A glutamate in a loop, at the edge of a set of β-strands bearing isoleucine and valine side chains, was the most distinctive residue of this site on a bacterial dihydrolipoamide acyltransferase. A 77-residue helical minibinder was modelled against both loop and strands.

Target sequence: MLKKDLSYTLEKIINSSETAIKMESGGLDVFSTPNLIAFMEKTAFLSVEKYLDKENTTVGISVNAKHLKANLVGDKLSCIATLTEIDGKKLSFEIVVIHEETIVGSCFHDRFIVNKEKFINKLIKR

Starting binder: NHHLKKFAAVKFKAKKDRKKQRFLIKLIKKYMKAQKKVRKAGKKGSEEDQILSFAIRALIKAGQQAIAKDKARQAAQ

Predicted structure:
Amino acid sequence: MLKKDLSYTLEKIINSSETAIKMESGGLDVFSTPNLIAFMEKTAFLSVEKYLDKENTTVGISVNAKHLKANLVGDKLSCIATLTEIDGKKLSFEIVVIHEETIVGSCFHDRFIVNKEKFINKLIKR
Amino acid sequence: NHHLKKFAAVKFKAKKDRKKQRFLIKLIKKYMKAQKKVRKAGKKGSEEDQILSFAIRALIKAGQQAIAKDKARQAAQ
């Protein structure tokens, strides 16, 4: 059930396509901030998706992230998303990323529950 | 911390769950110890203190979720 304090964890290994050089977002061969944020959002997205009616999903509406430590290709990351607030269709998350015993990043993230078809149709009919 | 004690007392059947349990307990204890040092140095409310609180909350909720999943698996058997 979709409830306050719902927790979800994903793990991943950083691959060579996810570096700042590859993303053109930096000059070092380290895990990029855009990919850190993508991993954080994926974790929050997946944490709630299975509890929604099939015609619904969530869309991201805000991200406030801190990238605190650098990581190399091959490092194993763990991301924990916690649903901290439900306000109507707005879902608020706290997200932390950890490598071994080191805090890599943190994020406040908001998502909005939408009807898939209605959302896309409004964009097409704009 | 009451939630840490409760999580530590759970006897998970699967070896992978017991291994994850031990890692979460170790990490929560490490971050609580680090936070205690930060606060003793007069830095309660600092960015470091806030990041540690953030991580501790996340790890505790992950432990609570692990307990809930284990209970659901037992009830389904």

All structures and changes in binding described here were computed, and none was measured experimentally.

The binder's second helix met that glutamate, Glu101, through salt bridges from Lys26 and Lys30, packing from Leu27, and a hydrogen bond from Tyr31 to its backbone. The third helix laid Ile51, Phe54, Ala55, Ala58 and Ala62 across the strands, with salt bridges alongside. This design served as the first lead, and each variant was made from the current lead and compared with it.

The variant L52Y/K61R was predicted to bind about as tightly as the start. In the third helix, Tyr52 rested against the target's Ile103, which leucine had only grazed, while Arg61 kept lysine's salt bridge to target Asp5 and its contact with Thr82. The extra packing brought no evident benefit, and neither replacement was kept.

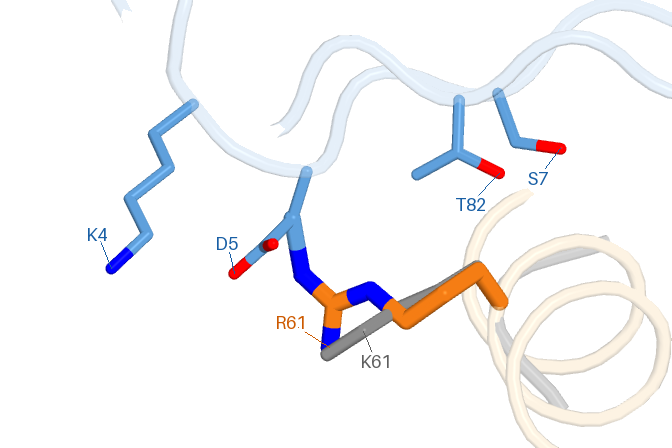
K61R is shown with target Lys4, Asp5, Ser7 and Thr82, the old side chain in gray, the new in orange and the target residues in blue. Dashes in these pictures mark polar contacts in a single prediction; some don't hold up in repeat predictions, and the text doesn't count them.

L27A/A62G was a far poorer predicted binder. Leu27 had lain against the target's Ile98 and Glu101, and Ala62 against its Ile80, but the variant could not be placed reliably. Both replacements removed nonpolar surface, and glycine tends to loosen a helix, so either could have been responsible.

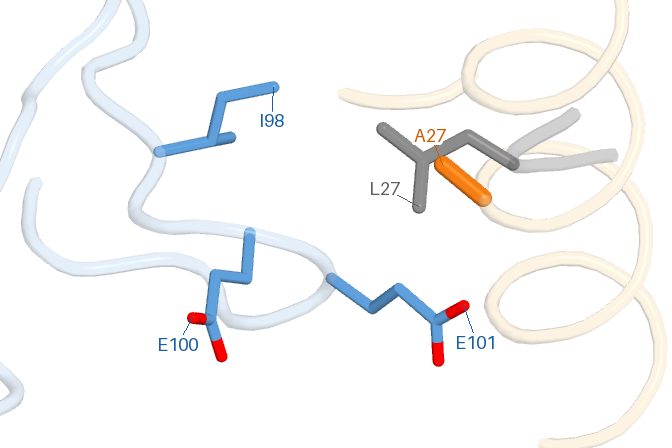
L27A is shown with target Ile98, Glu100 and Glu101.

L27Y underperformed badly in silico. The tyrosine formed a hydrogen bond to the backbone of target Glu100 but gave up leucine's contact with Ile98, and the binder's Ala58 and Ala62 both came away from target Ile80. A polar bond at the loop apparently could not repay the hydrophobic packing lost on the strands.

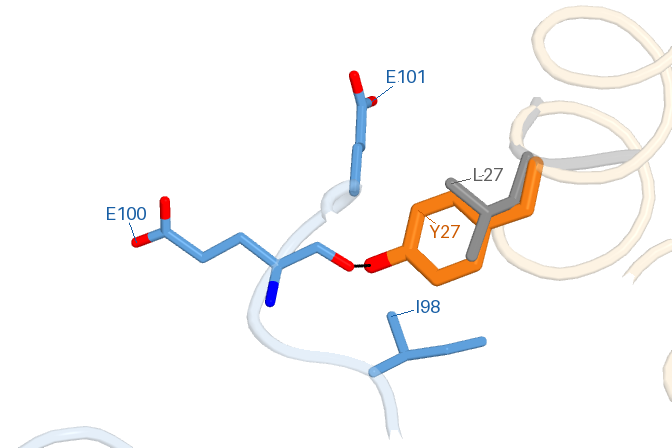
L27Y appears beside target Ile98, Glu100 and Glu101.

With A58P, the binder was predicted to bind much more weakly. Alanine had sat on the target's Ile80 and Val96, whereas proline only brushed them, and the binder's Phe54 lost target Ile95 and Val96. Proline cannot donate a backbone hydrogen bond and probably distorted the third helix in the middle of its binding face.

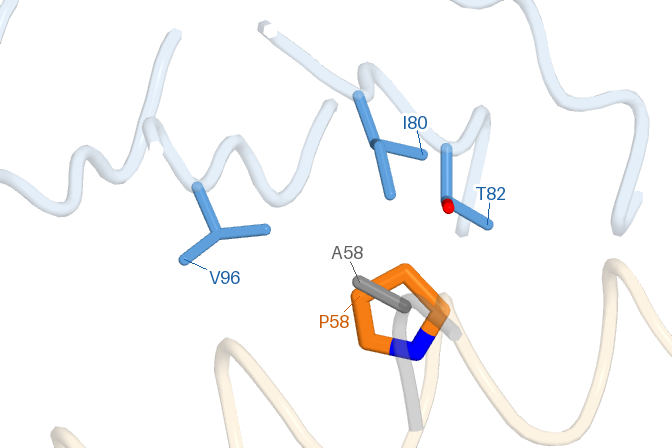
A58P is drawn with target Ile80, Thr82 and Val96.

K61R alone performed on a par with the current lead in silico and was not adopted. Arginine, like lysine, paired with the target's Asp5 and leaned on Thr82, suggesting that either long, positively charged side chain could serve.

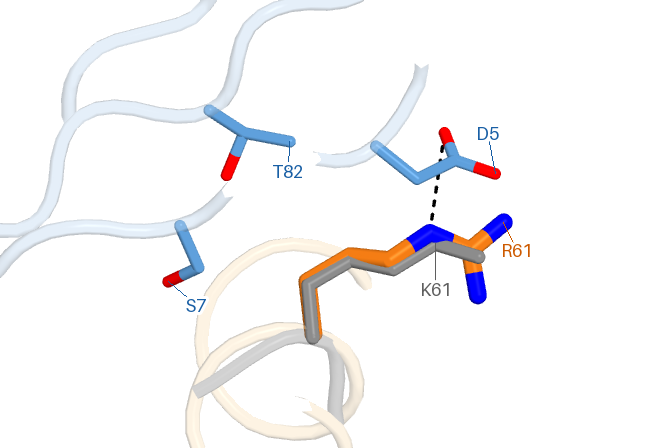
K61R is shown near target Asp5, Ser7 and Thr82.

A55Y gave a much poorer predicted binder. Alanine had fitted against the target's Ile103, and tyrosine also reached Leu68 and hydrogen-bonded to Ser106. The binder shifted, however, breaking the salt bridge from its Lys26 to target Glu101 and pulling its Leu27 off the target. Making room for the ring seemed to cost the second helix part of its grip.

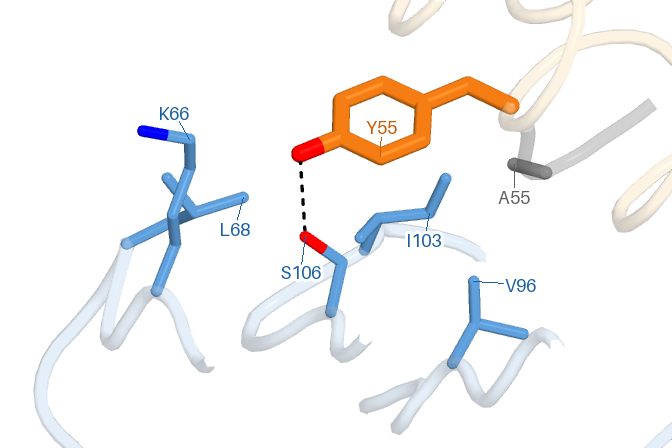
A55Y appears with target Lys66, Leu68, Val96, Ile103 and Ser106.

The pair L27K/L52Y was predicted to bind far more weakly. Lys27 made a salt bridge to target Glu101 and a hydrogen bond to the backbone of Glu100, while Tyr52 again met target Ile103. As with L27Y, contacts with the target's Ile98 and Ile80 were lost. Because Tyr52 had been tolerated earlier, the loss of leucine at position 27 was the likelier cause.

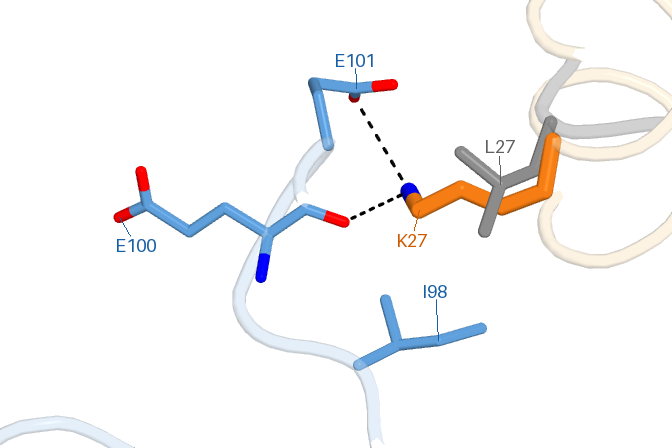
L27K is drawn with target Ile98, Glu100 and Glu101.

K30H/L52V underperformed the current lead by a wide margin in silico. Histidine, shorter than lysine and mostly uncharged, lost the salt bridge to target Glu101, and the binder's Leu27 slipped off target Ile98. Val52, like the leucine before it, hardly reached target Ile103. The missing charge pair was a plausible explanation, although neither replacement was tried alone.

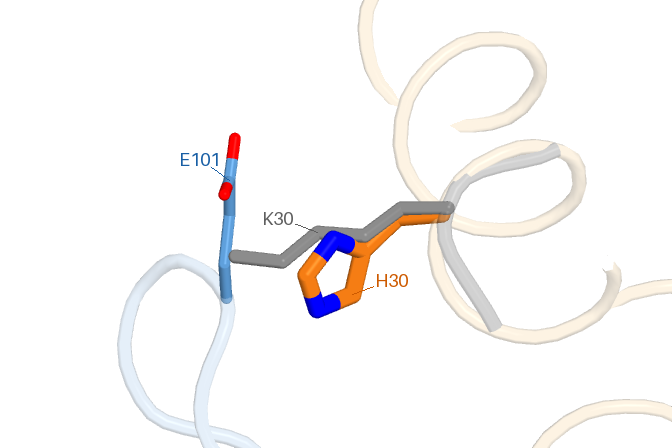
K30H is shown beside target Glu101.

A55R was a far poorer predicted binder. Where alanine had nestled against the target's Ile103, arginine yielded no dependable model of the complex. Together with the tyrosine result, this suggested that the position had little room for a large side chain.

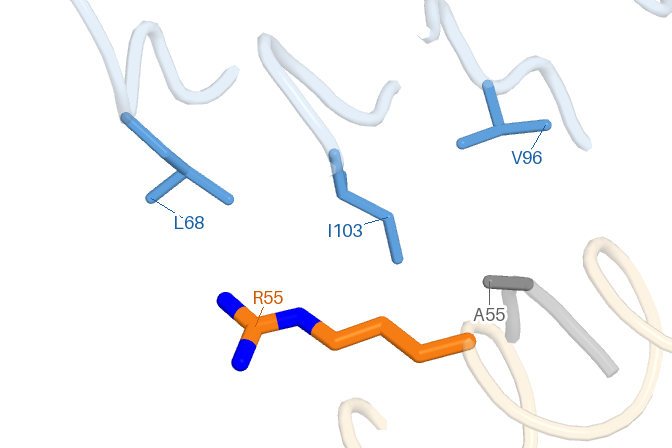
A55R appears with target Leu68, Val96 and Ile103.

K20F was predicted to bind more tightly and became the current lead. Lys20, in the second helix, had made no lasting contact, but phenylalanine settled on the target's Thr9. Elsewhere, the binder's Tyr31 gained packing against target Glu101, and its Gln65 gained a hydrogen bond to the backbone of target Ser7. The ring probably extended the interface by covering the nonpolar part of the threonine.

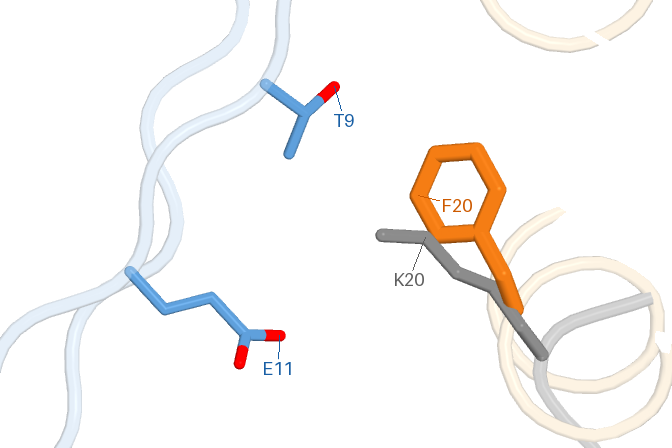
K20F is drawn with target Thr9 and Glu11.

Adding A62M produced a variant predicted to bind much more weakly. Methionine touched the target's Ile80 just as alanine had, but packing was lost between binder Phe20 and target Thr9, binder Leu27 and target Ile98, and binder Lys30 and target Glu101. The longer side chain may have acted as a wedge, easing the second helix away.

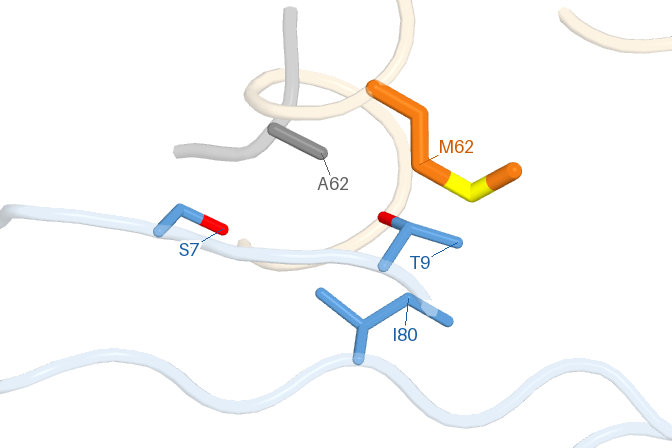
A62M is shown with target Ser7, Thr9 and Ile80.

Y31H/F54Y severely underperformed in silico. Tyr31 had bonded to the backbone of target Glu101 and covered Ile103, while Phe54 had spread over the target's Glu94, Ile95, Val96, Ser106 and Phe108. No trustworthy arrangement emerged for the variant. Histidine may have been too short, or the new hydroxyl at position 54 poorly accommodated, but the two effects could not be separated.

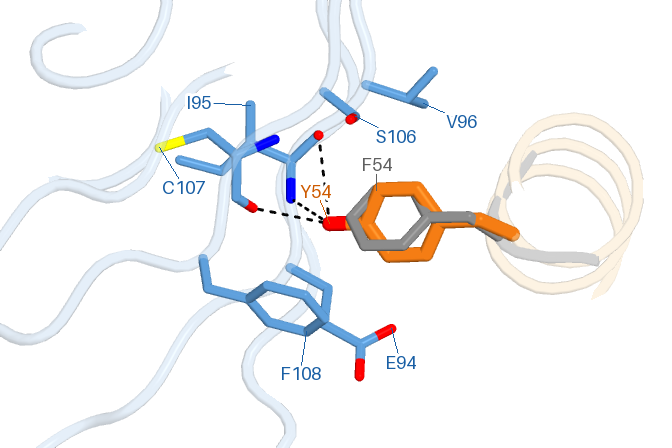
F54Y appears with target Glu94, Ile95, Val96, Ser106, Cys107 and Phe108.

F54W made a poorer predicted binder. Tryptophan reached the target's Cys107 and hydrogen-bonded to the backbone of Ile95, but no longer covered Val96. The binder's Ala58 also lost that valine, and its Gln65 lost the bond to target Ser7. The larger ring seemed to disturb the seating of the helix.

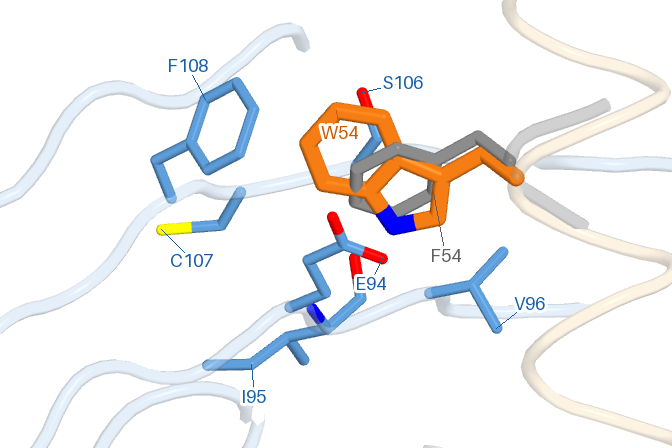
F54W is drawn with target Glu94, Ile95, Val96, Ser106, Cys107 and Phe108.

A58V/Q65H outperformed the current lead in silico, and both replacements were carried forward with K20F. Ala58 had rested only on the target's Val96 in that lead, whereas valine spanned Ile80, Glu94 and Val96. His65 preserved glutamine's bond to target Ser7 and added contact with Leu6. A modestly larger nonpolar group at position 58 plausibly filled spare room, even though the binder's Phe54 and Ala62 lost touch with target Val96 and Ile80, respectively. This variant alone could not apportion the credit.

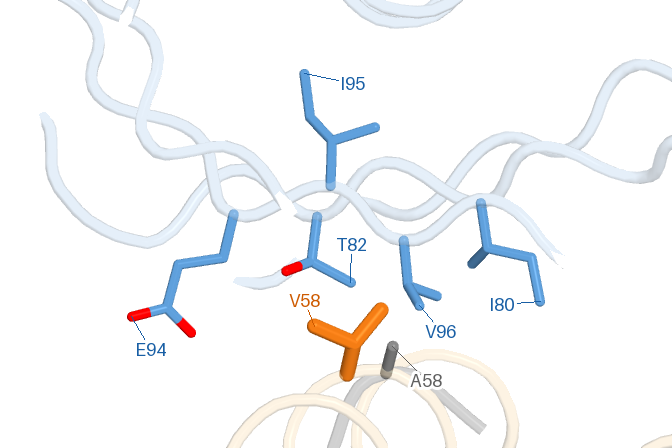
A58V is shown with target Ile80, Thr82, Glu94, Ile95 and Val96.

H3F/H65Q left predicted binding essentially unchanged, and the current lead stood. Position 3, in the first helix, made no persistent contact with either side chain. The restored Gln65 gave up target Leu6 but kept the backbone bond to Ser7, which pointed to Val58 as the likelier source of the preceding gain.

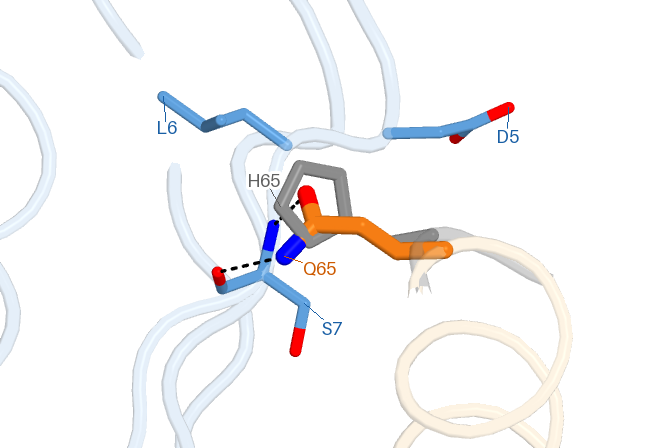
H65Q appears with target Asp5, Leu6 and Ser7.

F54L was about as good a predicted binder as the current lead, which retained phenylalanine. Leucine held on to the target's Glu94, Ser106 and Phe108 while losing Ile95, and the binder's Glu47 gained packing against target Lys66. An aromatic ring thus appeared dispensable here.

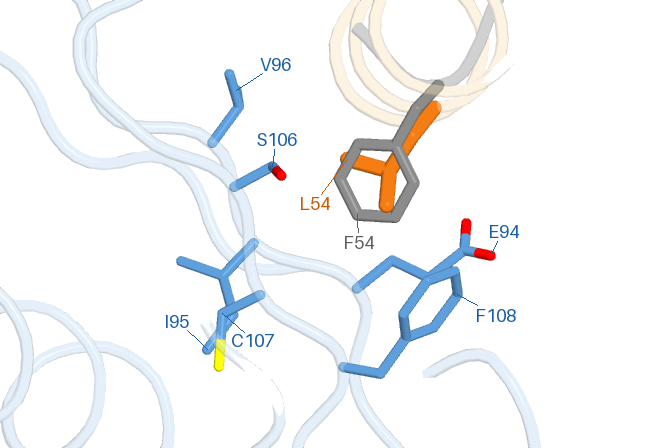
F54L is drawn with target Glu94, Ile95, Val96, Ser106, Cys107 and Phe108.

The variant F20L/F23Q was predicted to bind more weakly. Leu20 did not sustain phenylalanine's contact with target Thr9, and Gln23 lost the glancing contacts of Phe23 with the target's Ser78, Ile80 and Glu100. This agreed with the earlier benefit of Phe20, though either replacement could have contributed.

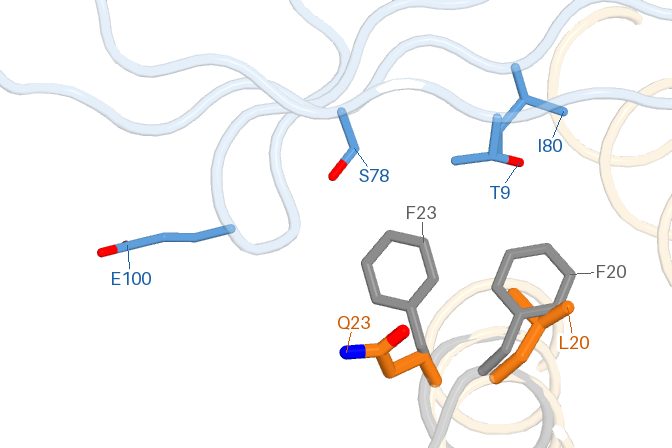
F23Q and F20L are shown with target Thr9, Ser78, Ile80 and Glu100.

The best design overall carried K20F/A58V/Q65H and was predicted to bind far more tightly than the start, with a confidently modelled interface.

Final binder: NHHLKKFAAVKFKAKKDRKFQRFLIKLIKKYMKAQKKVRKAGKKGSEEDQILSFAIRVLIKAGQHAIAKDKARQAAQ

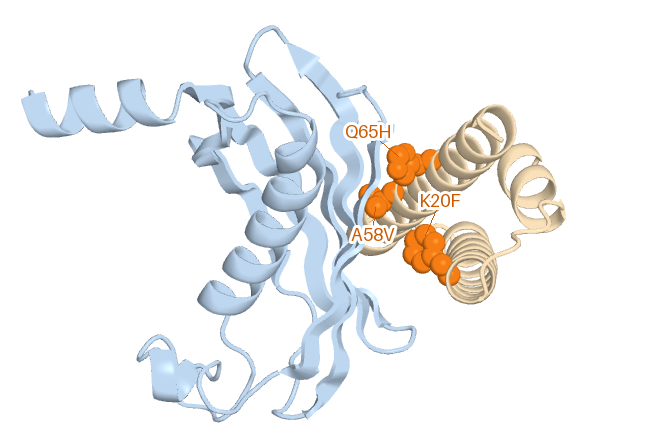
The final complex is shown with the target in pale blue, the binder in pale orange and the side chains that differ from the start as orange spheres.

The predictions favored a closely fitted nonpolar face against the target's strands. On the binder, that meant leucine at position 27 for target Ile98, phenylalanine or leucine at 54 near target Phe108, alanine at 55 and 62, and probably valine at 58 over target Ile80 and Val96. Phenylalanine at 20 extended this face to target Thr9, while Ile51, never varied, covered target Leu68 and Ile103.

Around that core, the favored designs held target Glu101 with the binder's Lys26, Lys30 and Tyr31, target Asp5 with lysine or arginine at 61, and the backbone of target Ser7 with glutamine or histidine at 65. Salt bridges from binder Glu47 and Arg57 to target Lys66 and Glu94 were retained but untested. The predictions disfavored bulk at 55 and 62, proline at 58, tryptophan at 54, and tyrosine or probably lysine at 27. New hydrogen bonds and salt bridges did not appear to compensate when they came at the expense of existing packing.